User: My starting design is a 65-residue minibinder: PSEAAVRFALRHNMELNYRADELGASHSEIERLGEMYAREGRRMDPDAARVFEAEVQRILDEIDQ
Its target is large ribosomal subunit protein uL23: MKNIYGVLKGPVLTEKAAILQEIDGQVVFKVHPKSNKIEIKRAIELMFDVKVKDVRTASMRGKEKRVGKTVGQTKEWKKAYVSLAEGEINFTDEI

The two are predicted to dock like this:
């Protein structure tokens, strides 16, 4: 996508993500499904003033969920696993 | 645009996306916060603020969908 401001949608704050950050130093973000690794790297480096070593992504599709007569679907999203070469990111200070 | 202005816009755009998607913030809440942040952003860098404001409108449009 062409707009760097729409790339990062928020942190992923699951127990699994917290363990990854503690053990491997990887930080997990929810990102726009049309973003690419270059855009994600740049957005993170600008937003947090860090150096990104590597970005891995996984596309996450929304699941259809039926509750009574209503049918909802969670939105698709992309998960980004980010390794830092320099600096650190702490979501408790950023949100 | 200055680096500080870009960082300001990026952080607050991400905050507003998070509030809309994960915390269930209403259209009016996002609109109010967006204007508050846009006012400060215009003081820092009008061009960055204009892009930030466009992204806030995109979030608002998604809420209405």
């Amino acid at each position: 996508m062409k707009n760097i401001y729409g790339v990062l949608k928020g942190p992923v704050l699951t127990e699994k993500a917290a363990i990854l950050q503690e053990i491997d130093g990887q930080v997990v973000f929810k990102v726009h499904p049309k973003s690419n690794k270059i855009e994600i790297k740049r957005a993170i480096e600008l937003m947090f003033d860090v150096k990104v070593k590597d970005v891995r992504t996984a596309s996450m599709r929304g699941k259809e969920k039926r509750v009574g007569k209503t049918v909802g679907q969670t939105k698709e999203w992309k998960k980004a696993y980010v390794s830092l070469a320099e600096g650190e990111i702490n979501f408790t200070d950023e949100i | 645009p200055s680096e500080a202005a870009v960082r300001f816009a990026l952080r607050h755009n991400m905050e507003l996306n998070y509030r809309a998607d994960e915390l269930g913030a209403s259209h009016s809440e996002i609109e109010r916060l967006g204007e508050m942040y846009a006012r400060e952003g215009r003081r820092m860098d009008p061009d960055a603020a204009r892009v930030f404001e466009a992204e806030v409108q995109r979030i608002l449009d998604e809420i209405d969908q």
How does the binder sit?

Expert: Helix 1 makes most contacts. Its Leu10 and Met14 lie against a largely hydrophobic patch around target Met47, Asn17 hydrogen-bonds to target Lys9, and Asp21 and Glu22 pair with target Lys30. Helix 3 reaches target Asn3, Tyr5 and Lys9. All structures and outcomes here are computed predictions, plausible but untested.

User: What does R11F/N17D/V51M do?

Expert: This candidate is far less likely to bind, by the model. Originally, binder Arg11 grazes target Met47, while binder Asn17 and Val51 meet target Lys9 and Tyr5. No reliable pose emerges afterward, so contacts cannot explain the drop.

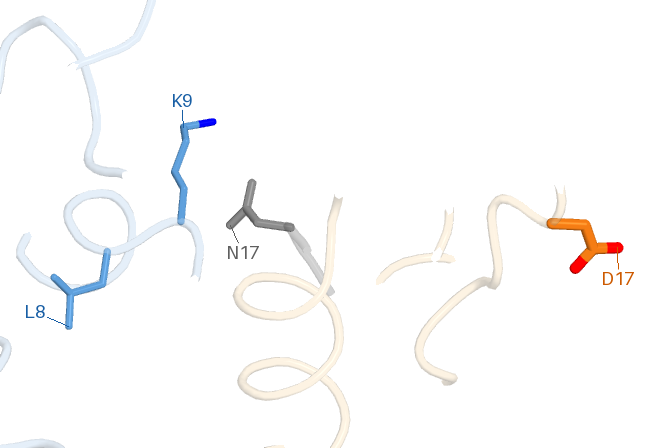
N17D, overlaid on the earlier pose near target Leu8 and Lys9, with the old side chain gray, the new orange and target residues blue. Only one of the repeated predictions is pictured each time, with dashes for its possible hydrogen bonds; the text goes by what most predictions agree on, which may be fewer bonds.

User: And V6A/R7L/V51M?

Expert: It is predicted to impair binding greatly, and its placement is uncertain. Leucine cannot reproduce binder Arg7's hydrogen bond to the target's Leu46 backbone, but V51M, shared with the previous candidate, or V6A could also matter.

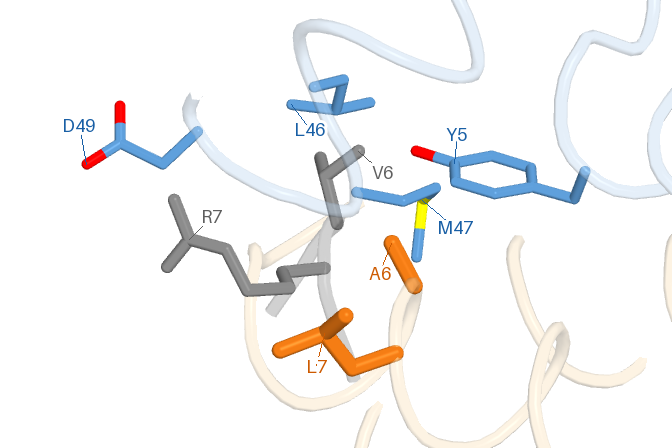
R7L and V6A beside target Tyr5, Leu46, Met47 and Asp49.

User: What about R58L?

Expert: The mutation is computed to be favorable, giving a new best design so far. In helix 3, Arg58 only brushes target Asn3, and leucine makes no lasting contact. Binder Val51 now meets that asparagine, so the benefit may be indirect.

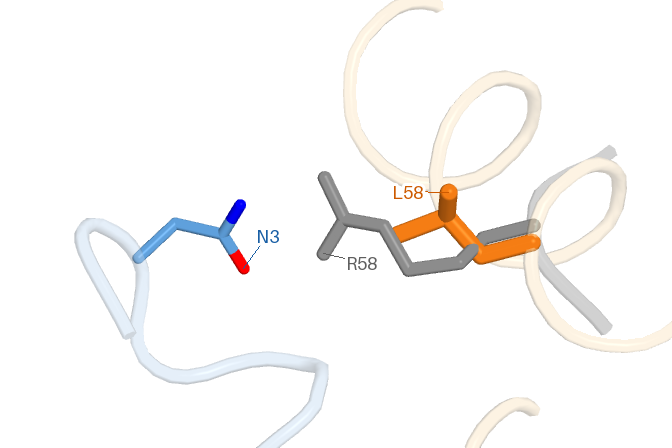
R58L near target Asn3.

User: What if E3D is added?

Expert: Predicted binding is essentially unchanged, so binder Glu3 stays. It skims target Leu46, while the shorter aspartate keeps the charge and has no stable partner.

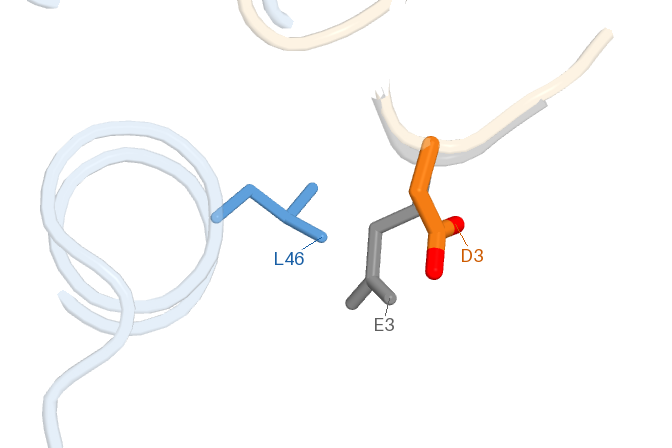
E3D near target Leu46.

User: How about V6T/A48L?

Expert: The pair is expected to enhance affinity and is kept. Both positions loosen their contact with target Tyr5. Elsewhere, binder Arg7 and Asn13 gain hydrogen bonds to the target backbone, and binder Glu62 gains a salt bridge with target Lys9, perhaps outweighing contacts lost at target Phe29 and Asn3.

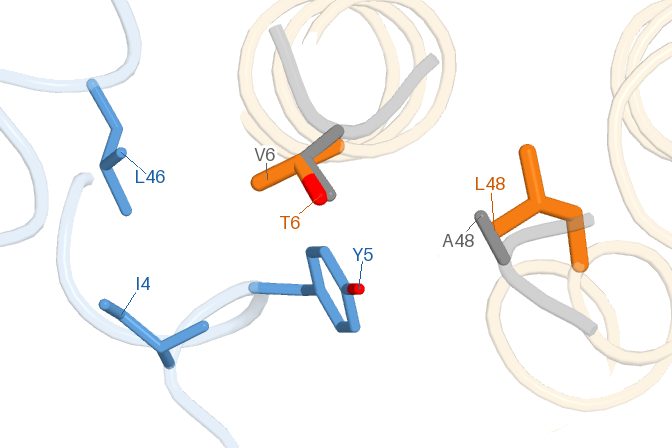
V6T and A48L with target Ile4, Tyr5 and Leu46.

User: And R11H/N17Y?

Expert: This is computed to be strongly unfavorable. Binder His11 trades arginine's salt bridge with target Glu94 for packing and a backbone hydrogen bond. Binder Tyr17 still touches target Lys9, but without asparagine's hydrogen bond. Either loss could be costly.

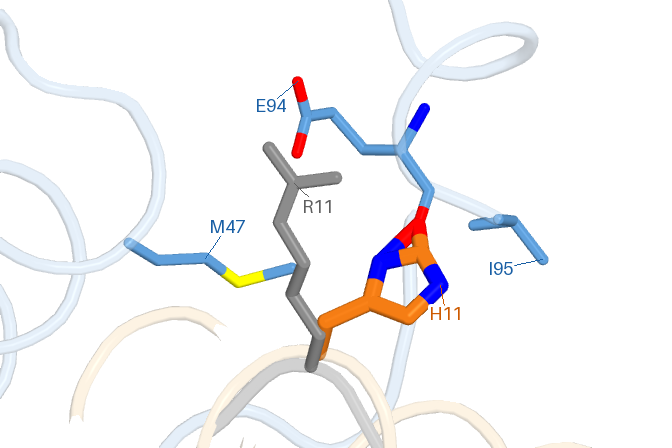
R11H beside target Met47, Glu94 and Ile95.

User: What happens with R7T/L10F?

Expert: Affinity is expected to fall sharply. Binder Thr7 loses arginine's hydrogen bonds to the backbone of target Leu46 and Met47. Binder Phe10 keeps leucine's partners and adds target Ala43, but its bulk may shift helix 1, whose Arg11 and Tyr18 lose packing.

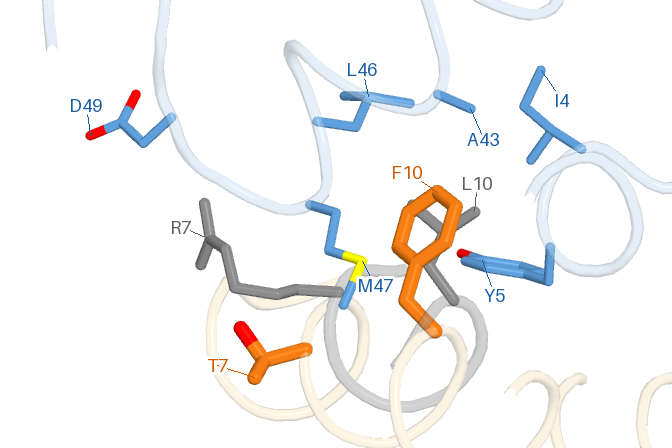
L10F and R7T among target Ile4, Tyr5, Ala43, Leu46 and Met47.

User: And with R7I/N13F?

Expert: The model finds binding about as likely, and neither is kept. Binder Ile7 rests on target Leu46 and binder Phe13 on target Tyr5, both giving up hydrogen bonds to the backbone. New packing nearby may compensate, so binder Arg7 seems replaceable in some settings.

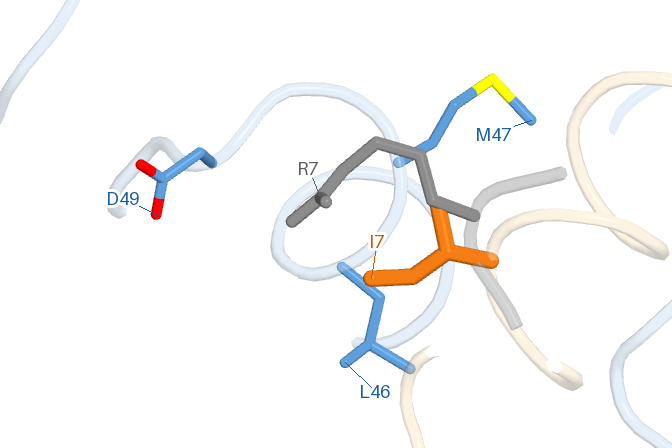
R7I beside target Leu46, Met47 and Asp49.

User: What does E3R/N13L/D47E do?

Expert: It is predicted to improve binding and becomes the best design so far. E3R removes a likely repulsion from target Asp49. Binder Leu13 lies against target Tyr5 without asparagine's hydrogen bond, and binder Glu55 gains contacts with target Asn3 and Tyr5. Binder position 47 stays off the interface. No mutation can be credited alone.

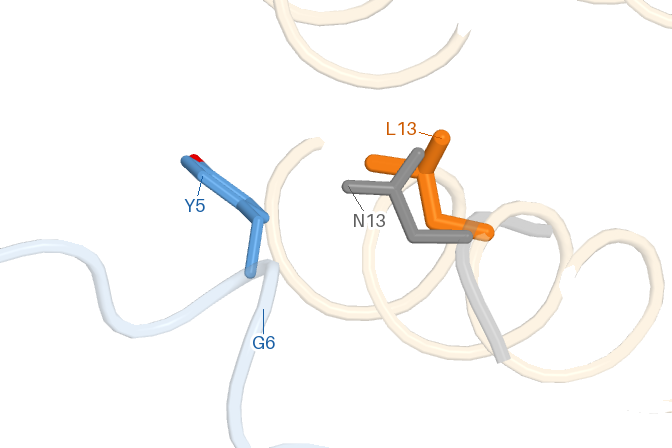
N13L near target Tyr5 and Gly6.

User: How does T6I/E35R fare?

Expert: It is computed to be neutral and is left out. Binder position 6 still only grazes target Tyr5 and Leu46, and position 35, in helix 2, has no lasting target contact with either charge.

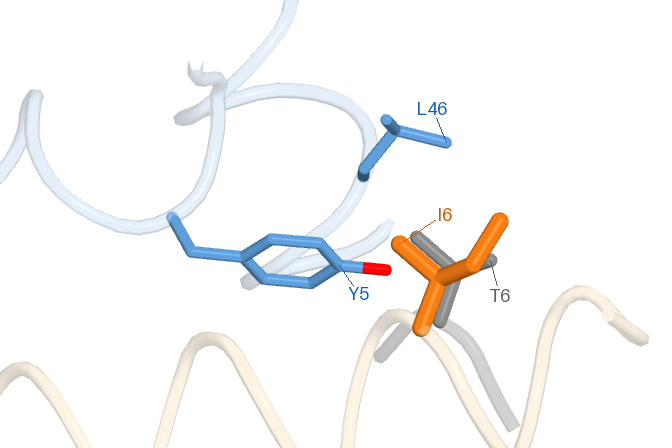
T6I near target Tyr5 and Leu46.

User: And T6V/E15L/E35R?

Expert: Binding is much less likely, by the model. Binder Leu15 newly reaches target Ile95, while helix 3 loses Glu55's packing on target Tyr5 and Glu62's salt bridge with target Lys9. Contacts at binder positions 6 and 35 are unchanged, making E15L a plausible but unproven cause.

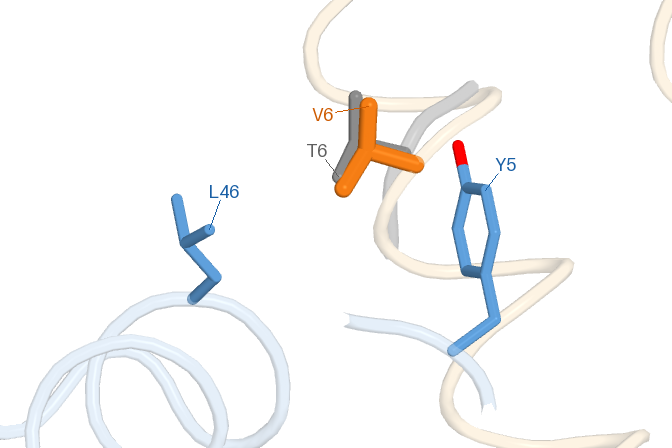
T6V near target Tyr5 and Leu46.

User: What about M14W/N17F/E22D?

Expert: These are expected to reduce affinity greatly. Binder Trp14 reaches target Pro11, Phe29 and Phe91, but binder Phe17 cannot hydrogen-bond to target Lys9, and the shorter binder Asp22 loses the salt bridge with target Lys30. Binder Leu10, Glu55 and Glu62 also lose contacts. The added packing apparently cannot offset all this.

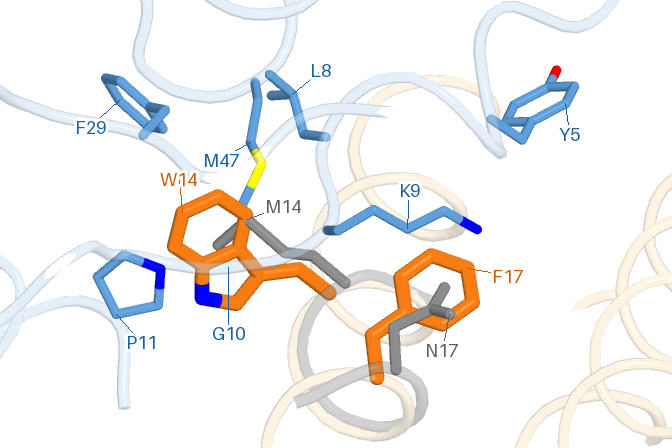
M14W and N17F among target Leu8, Lys9, Pro11, Phe29 and Met47.

User: And M14F/G41L?

Expert: This candidate is more likely to bind, by the model, and both mutations carry forward. Binder Phe14 keeps methionine's partners and adds target Pro11, Phe29 and Ile95, suggesting that its ring suits this hydrophobic patch. Binder Arg11 and Tyr18 gain hydrogen bonds to the target backbone. Leu41, in helix 2, lacks a stable target contact but might steady the helix better than glycine.

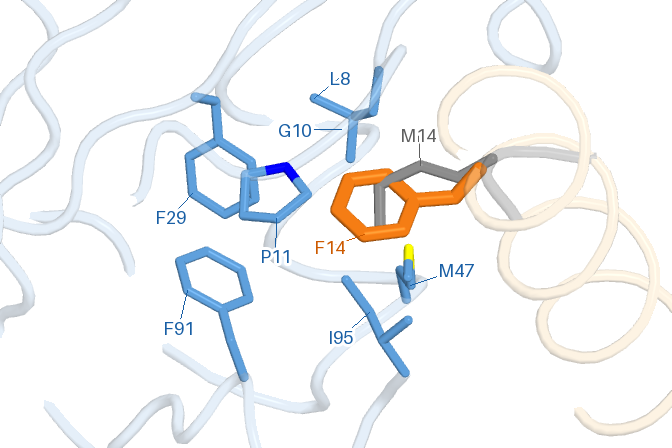
M14F among target Leu8, Pro11, Phe29, Met47 and Ile95.

User: What does R7K do?

Expert: Expected affinity hardly moves, so binder Arg7 stays. Lysine exchanges contacts with target Leu46 and Met47 for a salt bridge with target Asp49, apparently an even trade.

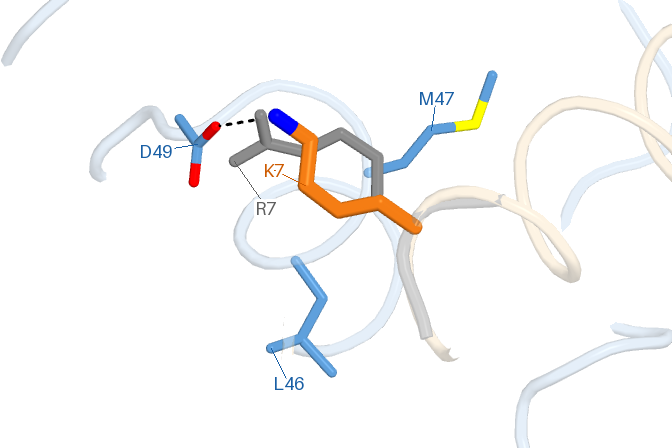
R7K beside target Leu46, Met47 and Asp49.

User: How about T6V/V51I/E62D?

Expert: Predicted binding is similar, and none is adopted. Binder Val6 and Ile51 preserve the packing against target Leu46 and Tyr5. Binder Asp62 keeps the salt bridge with target Lys75 but releases target Lys9, which pairs with binder Asp21 instead.

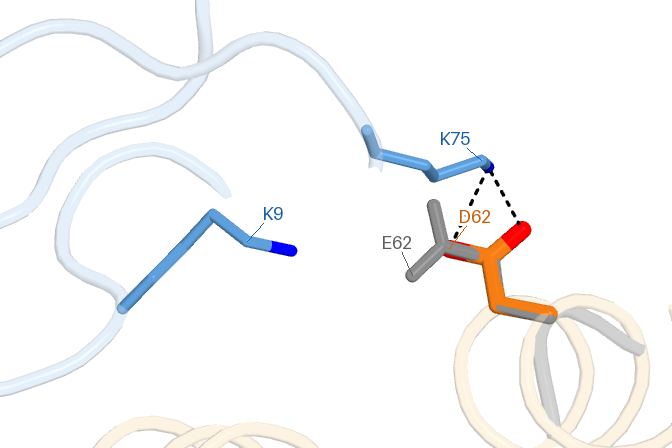
E62D with target Lys9 and Lys75.

User: And P1I/R3N/R7M?

Expert: The combination is predicted to impair binding severely. Binder Asn3 loses arginine's salt bridge with target Asp49, and binder Met7 loses the hydrogen bond to target Leu46. The binder's first residue stays marginal. Removing both positive charges near that aspartate may be the problem.

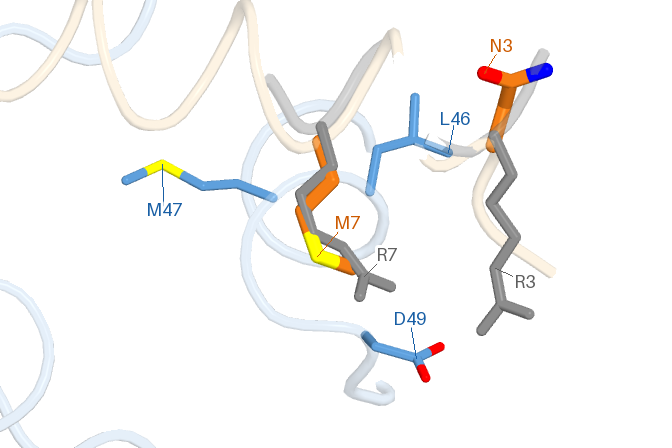
R7M and R3N near target Leu46, Met47 and Asp49.

User: Which design is best overall?

Expert: The one carrying E3R/V6T/N13L/M14F/G41L/D47E/A48L/R58L, which the model finds far more likely to bind than the start, with a confidently predicted interface: PSRAATRFALRHLFELNYRADELGASHSEIERLGEMYARELRRMDPELARVFEAEVQLILDEIDQ

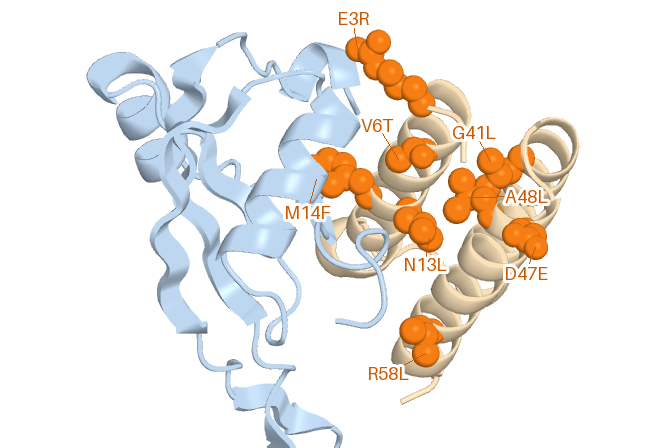
The final complex, with the target pale blue, the binder pale orange and side chains that differ from the start as orange spheres.

User: So what does this target want from a binder?

Expert: The predictions favor a hydrophobic center on helix 1: Leu10 against target Ile4, Tyr5, Leu46 and Met47, and Phe14 against the target's Leu8 to Pro11 stretch and Phe29. Nonpolar binder residues Ala9, Leu13, Leu48 and Val51 surround target Tyr5.

Around that center, they favor matching polar groups: positive side chains at binder positions 3 and 7 near target Asp49, binder Arg11 at the backbone of target Glu94, and binder Asn17 at target Lys9. Acids at binder positions 21 and 22 meet target Lys30, and another at 62 meets target Lys9 and Lys75.

They disfavor combinations that replace binder Asn17 or Arg11, remove both positive charges at positions 3 and 7, enlarge Leu10 while shortening Arg7, or put leucine at 15, though none of these cases isolates a single mutation.